User: How can an antibody grip a surface where long, positively charged side chains sit beside small hydrophobic ones? The target is a peptidoglycan binding-like domain-containing protein from Rhizobiaceae.

Target: MDSSTYRERAGVLDGPDTRTAYLQRLLTRGRYAIGPIDGIVGKKTRAGIRAFQLASSLDQTGEFDAPTVARLRSIFEAKAAA

Starting Fv: VH: EVQLQQSGPELVKPGASVKISCKASGYTFTDYDINWMKQSPEKSLEWIGEIWPDDGEITDNQKFKAKATLTVDKSSSTAYMQLKSLTSEDSAVYYCARNAGEYWGQGTSVTVSS VL: DIVLTQSPASLAVSLGQRATISCRASESLPPGQLGTTQWYQQKPGQPPKVLIYALSYRESGVPARFSGSGSGTDFSLNIHPVEEDDIAMYFCQQLTLETVTFGGGTKLEIK

Here is the predicted structure of the unmutated complex.
């Protein structure tokens, strides 16, 4: 997918997996240690996802699954929309 | 090779102000927040506040609201903390850190002596 | 405000033995509140270095003899077996969206 299609979203990072990078940025705003914002769900990002899921009473899948993404967006997009 | 390089030690008199710099390199400065911490001579750590370089949003510890002012200069990838109306209680080592502490600056010693 | 009570303030342990450092938060995080607990090691003349992030995950390069655990208000750092390189100050830290709080610190010594 061409990342240029998502380039116009405010605060969204461009890259090979811009959706994952955007979600990593939301976790970072939540003070979760996720490592680099690189669009890759590595070990540290997965740990941060699980920590967020635990705090949110979600299944601790370690993945940006639909309930996790919805929770992240509801908390941080209402705050950081610019 | 993320680095946070802080300005050097300060020896100042009571009532003075000091401005500590924290120059970031090796990463995109606006993607991560900068937190500031105070470590007293007795080793206790206190959080002063955070600043997001992208929009300048600050969250601070109310204890330090009147003492510390946080700013950033995006063009030089540098964060600043100004401490004002210094007393001996402000003598400490001050740290900047990326996010909650994954990378720390080397620390800036501030000594307030009469 | 959340207060982190860290104990003991000082701990002397024989080489090869277990060191346990405790950290207690004055209140649990509310349901849905974003937050996490981390552990730091600080050697003289150096800034703190993260050992454990997100409660129990070891930072890159941290030996397996360090482990973190806990739930609710009670957290611990275990070091087993203790080695001479472990002589340092140790701090727990709790992060929320609005605050960063540190425990009072624990000095680990070899007896």
């Amino acid at each position: 997918m061409d990342s240029s299609t998502y380039r116009e979203r405010a605060g969204v990072l461009d890259g090979p997996d811009t959706r994952t990078a955007y979600l990593q940025r939301l976790l970072t705003r939540g003070r979760y240690a996720i490592g680099p914002i690189d669009g890759i769900v590595g070990k540290k990002t997965r740990a941060g996802i699980r920590a967020f899921q635990l705090a949110s009473s979600l299944d601790q899948t370690g993945e940006f699954d639909a309930p996790t993404v919805a929770r992240l967006r509801s908390i941080f997009e209402a705050k950081a929309a610019a | 090779e993320v680095q946070l390089q802080q300005s050097g030690p300060e020896l100042v008199k009571p009532g003075a102000s000091v401005k500590i710099s924290c120059k970031a390199s090796g990463y995109t400065f606006t993607d991560y927040d900068i937190n500031w911490m105070k470590q007293s001579p007795e080793k206790s750590l206190e959080w002063i506040g955070e600043i997001w370089p992208d929009d300048g949003e600050i969250t601070d510890n109310q204890k330090f609201k009147a003492k510390a002012t946080l700013t950033v200069d995006k063009s030089s990838s540098t964060a600043y903390m100004q401490l004002k109306s210094l007393t001996s209680e402000d003598s400490a080592v001050y740290y900047c850190a990326r996010n909650a502490g994954e990378y720390w600056g080397q620390g800036t010693s501030v000594t307030v002596s009469s | 405000d959340i207060v982190l009570t860290q104990s003991p303030a000082s701990l002397a342990v024989s080489l090869g033995q277990r060191a346990t450092i405790s950290c207690r938060a004055s209140e649990s995080l509310p349901p849905g509140q974003l937050g996490t607990t981390q552990w730091y090691q600080q050697k003289p003349g150096q800034p703190p270095k993260v050992l454990i992030y997100a409660l129990s995950y070891r930072e890159s390069g941290v030996p397996a003899r360090f482990s973190g655990s806990g739930s609710g208000t009670d957290f611990s750092l275990n070091i087993h077996p203790v080695e001479e390189d472990d002589i340092a100050m140790y701090f727990c830290q709790q992060l929320t969206l609005e605050t960063v709080t540190f425990g009072g610190g624990t000095k680990l010594e070899i007896k």

Reply: Arginine and lysine offer both charged tips and greasy stems, and a binder must repay the cost of stripping water from any charge it buries. All structures and binding outcomes here are computed, not measured. Numbering runs sequentially along each chain.

User: VH Glu50 forms a salt bridge with target Arg31. Does VH Glu50Trp bind less well than the starting design?

Reply: No, it is predicted to bind better, and becomes the best design so far. Trp50 lies against Arg31, while VH Asp33 takes over the salt bridge and VL Leu95 loosens its contact. Arginine probably suits having an aromatic face and a carboxylate together.

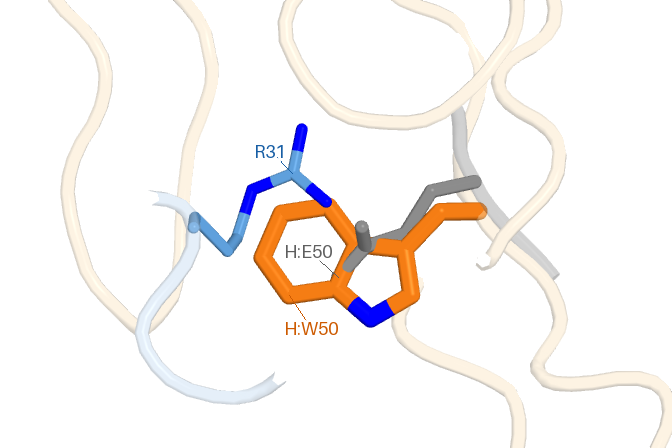
VH Glu50Trp beside target Arg31, with the old side chain gray, the new one orange and the target blue. Here and below, any dashes link polar atoms that lie close in one sampled model; only those that persist from model to model count as bonds in the text.

User: VL Leu95 now only grazes target Arg31. What does VL Leu95Ile do to affinity?

Reply: Nothing meaningful in the prediction, so Leu95 stays. Isoleucine rests against Arg31, but the VH Asn99 backbone loses its hydrogen bond to that arginine, perhaps cancelling the benefit.

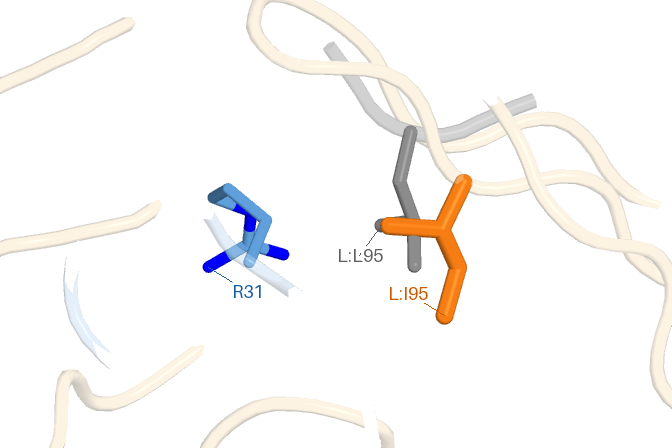
VL Leu95Ile beside target Arg31.

User: VL Glu59, in CDR-L2, pairs with target Lys44. Is binding gained or reduced with VL Glu59Lys?

Reply: Greatly reduced, by prediction, with no reliable pose. Reversing the charge likely turns attraction into repulsion. Glu59 stays.

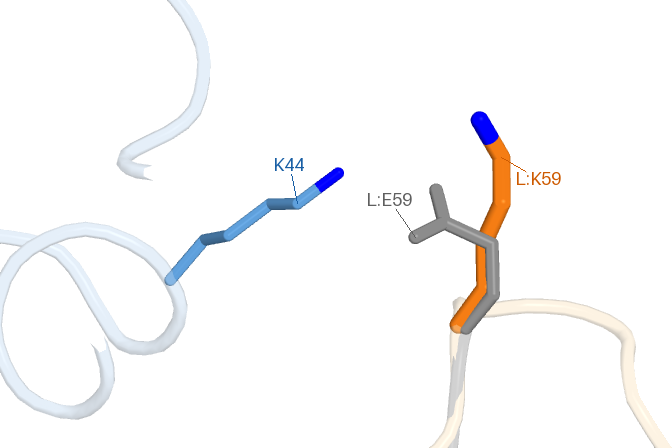
VL Glu59Lys laid onto the earlier pose, beside target Lys44.

User: VH Tyr32 contacts target Thr28 and Ile37 and hydrogen-bonds to the Ile37 backbone. VL framework Tyr53 contacts target Ala33, Lys44 and Ala47. Does VH Tyr32Trp + VL Tyr53Phe bind less well than the best design so far?

Reply: Yes, far less well in the model, and its placement is uncertain. Both mutations remove a hydroxyl. Losing Tyr32's hydrogen bond may matter, but their effects cannot be separated.

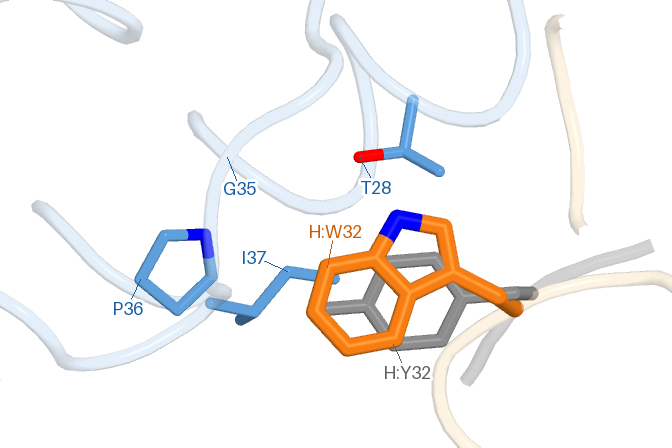
VH Tyr32Trp near target Thr28 and Ile37.

User: VH Asp31 pairs with target Arg25 and touches Ile37. VL Ala54 skims target Ala47 and Ala51, and VL Leu95 skims target Arg31. What does VH Asp31Ser + VL Ala54Met + VL Leu95Ile do to affinity?

Reply: It lowers predicted affinity and leaves the pose unresolved. Leu95Ile is neutral alone, so suspicion falls on serine giving up contact or methionine crowding the interface.

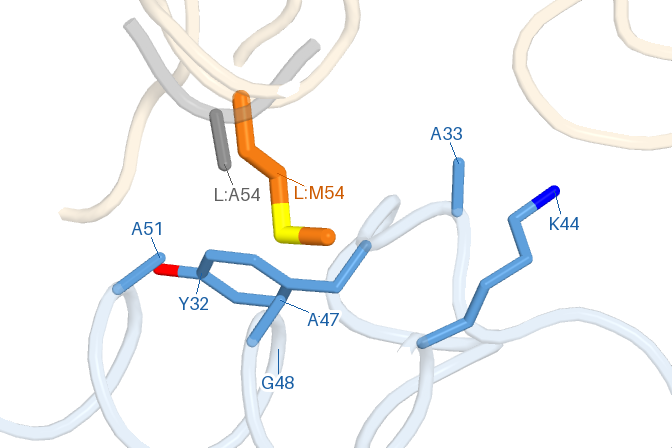
VL Ala54Met near target Ala47 and Ala51.

User: VH Asn35 hydrogen-bonds to target Arg31, and VH Ala100 sits against target Ala33. Is binding gained or reduced with VH Asn35Glu + VH Ala100Tyr?

Reply: Reduced, the prediction says, without a dependable pose. Tyrosine may be too bulky, or glutamate may bury a charge poorly.

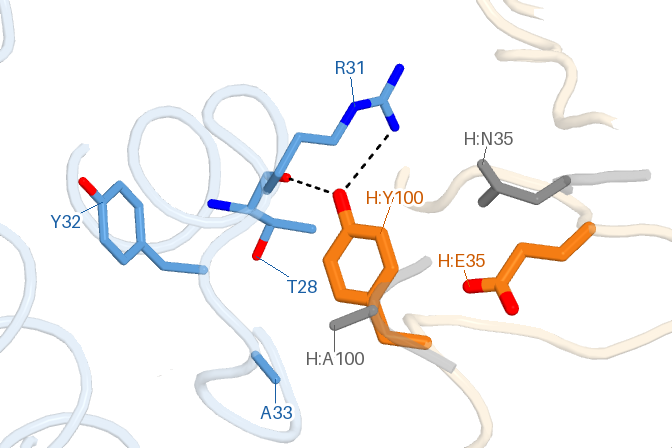
VH Ala100Tyr + VH Asn35Glu near target Arg31 and Ala33.

User: In CDR-H1, Tyr32 holds target Thr28 and Ile37, while Asp33 and Asn35 bond to target Arg31. Does VH Tyr32Val + VH Asp33Val + VH Asn35Leu bind less well?

Reply: Yes, predicted binding is far weaker, and no clear pose emerges. These aliphatic side chains cannot form hydrogen bonds or salt bridges, which probably leaves the target's polar groups unsatisfied.

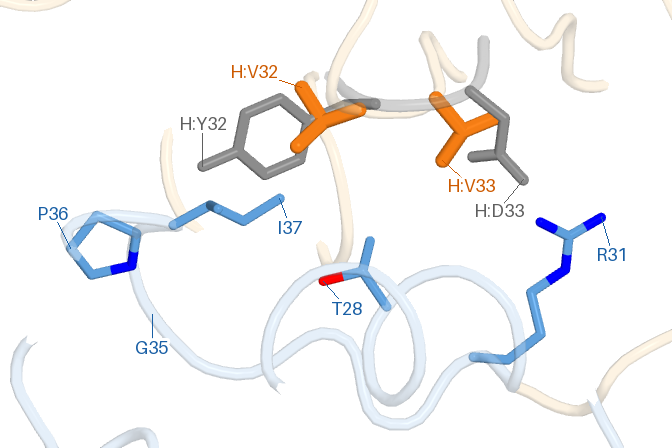
VH Tyr32Val + VH Asp33Val near target Thr28, Arg31 and Ile37.

User: VL Leu34, in CDR-L1, nestles against target Tyr32, Phe52 and Ile75. What does VL Leu34Trp do to affinity?

Reply: It lowers computed affinity, with no trustworthy pose. The patch is hydrophobic, but a rigid indole may not fit where leucine does. The best design so far still carries only VH Glu50Trp.

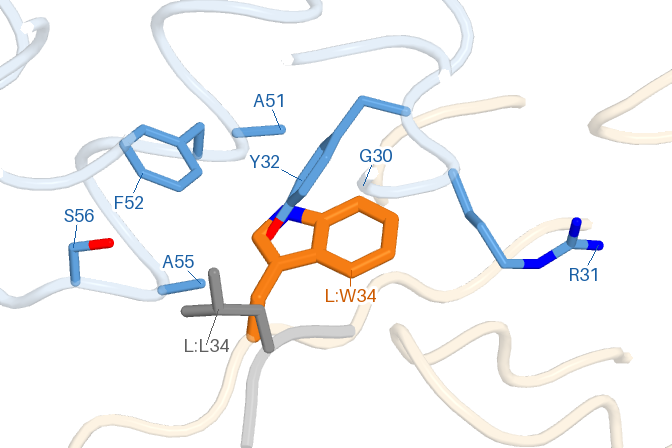
VL Leu34Trp laid onto the earlier pose, near target Tyr32 and Phe52.

User: VH Asp31 still meets target Arg25 and Ile37, and VL Gly35 brushes target Tyr32 and Ala55. Is binding gained or reduced with VH Asp31Trp + VL Gly35Tyr?

Reply: Gained, by a large predicted margin, and both mutations carry forward. Trp31 covers Arg25 and Ile37, while Tyr35 makes no consistent target contact. The pose shifts: VH Ala100 and VL Tyr53 reach target Ile34, and VH Asn99 bonds to the target Ala33 backbone. Tryptophan's broad surface plausibly outweighs the lost salt bridge, though Tyr35 could contribute indirectly.

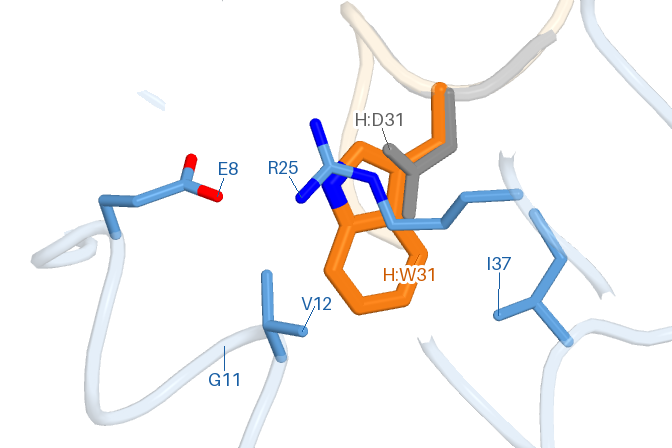
VH Asp31Trp near target Val12, Arg25 and Ile37, with the old binder laid onto the new pose.

User: VH Asp33 keeps its salt bridge to target Arg31. Does VH Asp33Ser bind less well than the best design so far?

Reply: Yes, it is expected to bind less well. Serine still hydrogen-bonds to Arg31, but VH Asn99 loses its bond to the target Ala33 backbone. A neutral hydroxyl seems a poor substitute for the charge, so Asp33 stays.

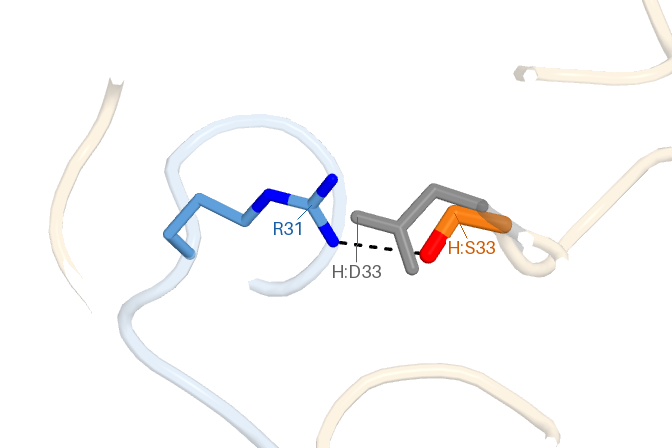
VH Asp33Ser beside target Arg31.

User: VH Asp54, in CDR-H2, pairs with target Arg29. What does VH Asp54Tyr do to affinity?

Reply: Predicted affinity drops sharply, and the pose is uncertain. Lost charge, added bulk or both could be responsible. An aromatic ring apparently cannot replace every acid that faces an arginine.

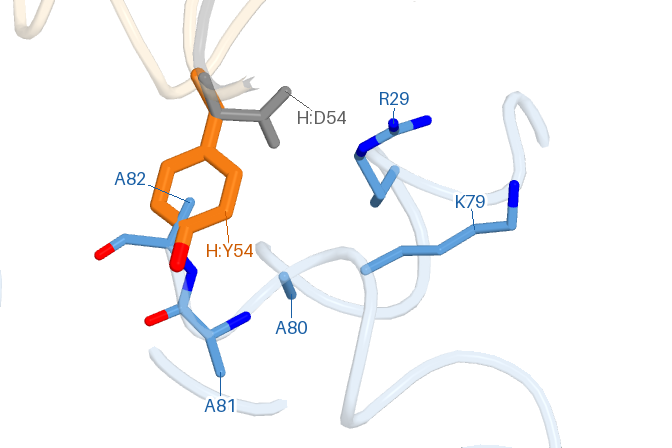
VH Asp54Tyr laid onto the earlier pose, near target Arg29 and Ala82.

User: VH Asp55 also pairs with target Arg29. In CDR-H3, Asn99 bonds to the target Ala33 backbone and Ala100 touches target Ile34. Is binding gained or reduced with VH Asp55Gln + VH Asn99His + VH Ala100Ser?

Reply: Gained in the prediction, making this the best design so far. Gln55 hydrogen-bonds to the target Lys79 backbone. His99 keeps the Ala33 bond and fits against target Thr28, Arg31 and Ile34, while Ser100 adds a bond to the Ile34 backbone. VH Asp54 and Glu57 remain to satisfy Arg29, which may make Asp55 dispensable. No single mutation can take the credit.

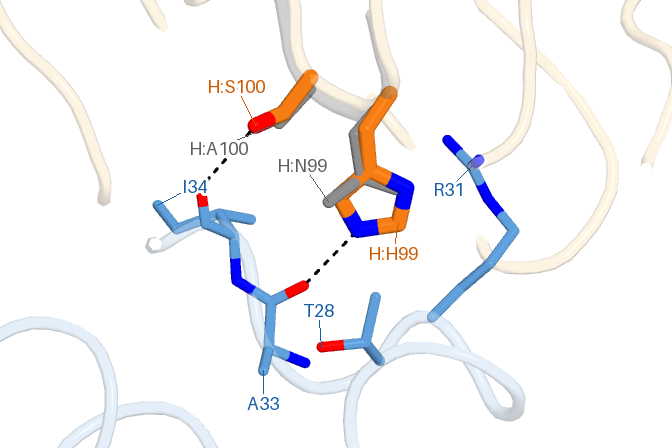
VH Asn99His + VH Ala100Ser near target Thr28, Arg31, Ala33 and Ile34.

User: VH Glu57 bridges target Arg29 and Lys79, VH Glu102 grazes target Ile34, and VL Thr36 has no consistent target contact. Does VH Glu57Asp + VH Glu102Asp + VL Thr36Tyr bind less well?

Reply: No, about as well in the model, and the mutations are not kept. Asp57 retains Arg29 but loses Lys79, Asp102 has no lasting contact, and Tyr36 meets target Ala33. VH His99 changes hydrogen-bond partners, and VH Ser100 lets go of Ile34. Gains and losses seem to balance.

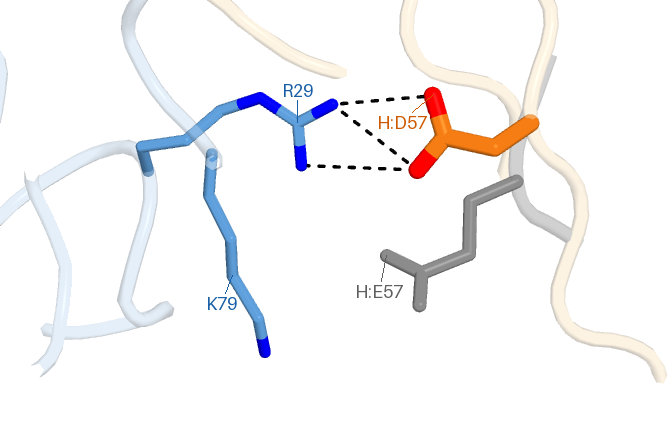
VH Glu57Asp near target Arg29 and Lys79.

User: VH Tyr32 holds target Thr28 and Ile37, and VH Glu57 holds target Arg29 and Lys79. What does VH Tyr32Asp + VH Glu57Val do to affinity?

Reply: It lowers predicted affinity greatly, leaving no credible pose. Losing the ring or losing the salt bridges could each explain it.

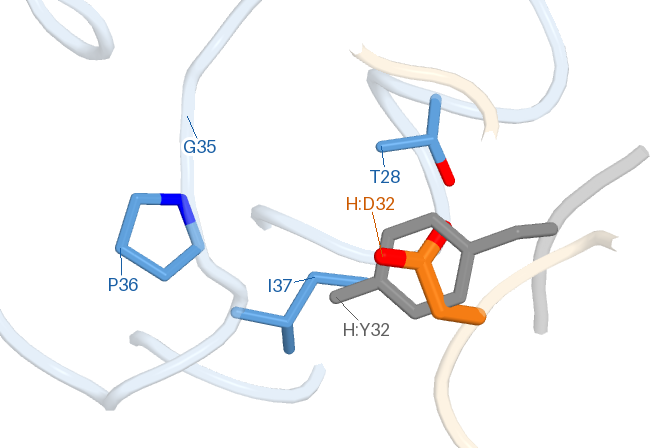
VH Tyr32Asp near target Thr28 and Ile37.

User: Beside that same VH Tyr32, VH Asp33 pairs with target Arg31, while VL Gly32 skims target Leu54 and Ala55. Is binding gained or reduced with VH Tyr32Pro + VH Asp33Val + VL Gly32Asn?

Reply: Much reduced, as computed, with the placement in doubt. The ring and the charge both disappear, and proline may distort CDR-H1, though the individual effects are unknown.

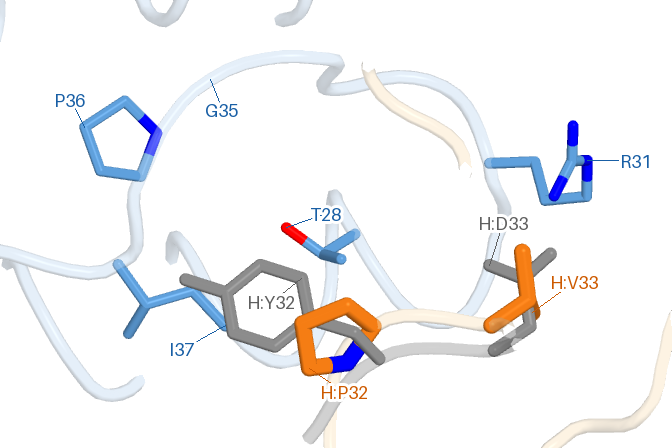
VH Tyr32Pro + VH Asp33Val laid onto the earlier pose, near target Thr28, Arg31 and Ile37.

User: Which design is best overall?

Reply: The one carrying VH Asp31Trp + VH Glu50Trp + VH Asp55Gln + VH Asn99His + VH Ala100Ser + VL Gly35Tyr. It is predicted to bind far better than the start, with a confidently modelled interface.

Final Fv: VH: EVQLQQSGPELVKPGASVKISCKASGYTFTWYDINWMKQSPEKSLEWIGWIWPDQGEITDNQKFKAKATLTVDKSSSTAYMQLKSLTSEDSAVYYCARHSGEYWGQGTSVTVSS VL: DIVLTQSPASLAVSLGQRATISCRASESLPPGQLYTTQWYQQKPGQPPKVLIYALSYRESGVPARFSGSGSGTDFSLNIHPVEEDDIAMYFCQQLTLETVTFGGGTKLEIK

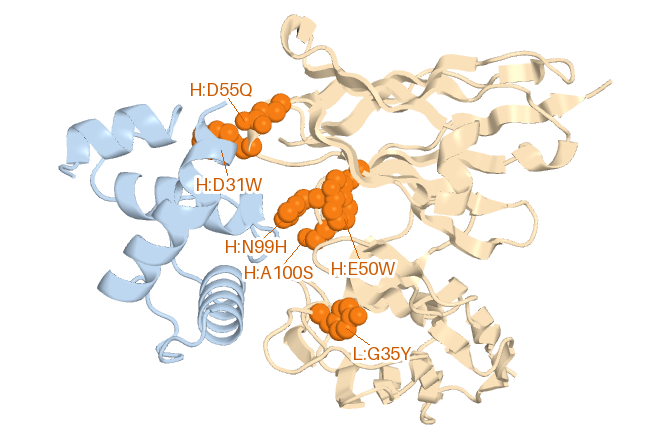
The final complex, with the target pale blue, the binder pale orange and the changed side chains as orange spheres.

User: What does this target want from a binder?

Reply: The predictions favor aromatic surfaces against its arginines, supported by well-placed acids. VH Trp50 and Asp33 share target Arg31. VH Trp31 covers target Ala10, Val12, Arg25 and Ile37, and VH Trp52 lies against target Thr28 and Arg29. Acids belong at VH 54 and 57, facing target Arg29, and at VL 59, facing target Lys44.

They also favor hydrogen bonds to the target backbone at Ala33, Ile34 and Ile37, supplied by VH His99, Ser100 and Tyr32. Every design replacing that tyrosine fares far worse, although each carries other mutations too.

They disfavor a positive charge at VL 59, loss of the acid at VH 33, tyrosine at VH 54 and tryptophan at VL 34.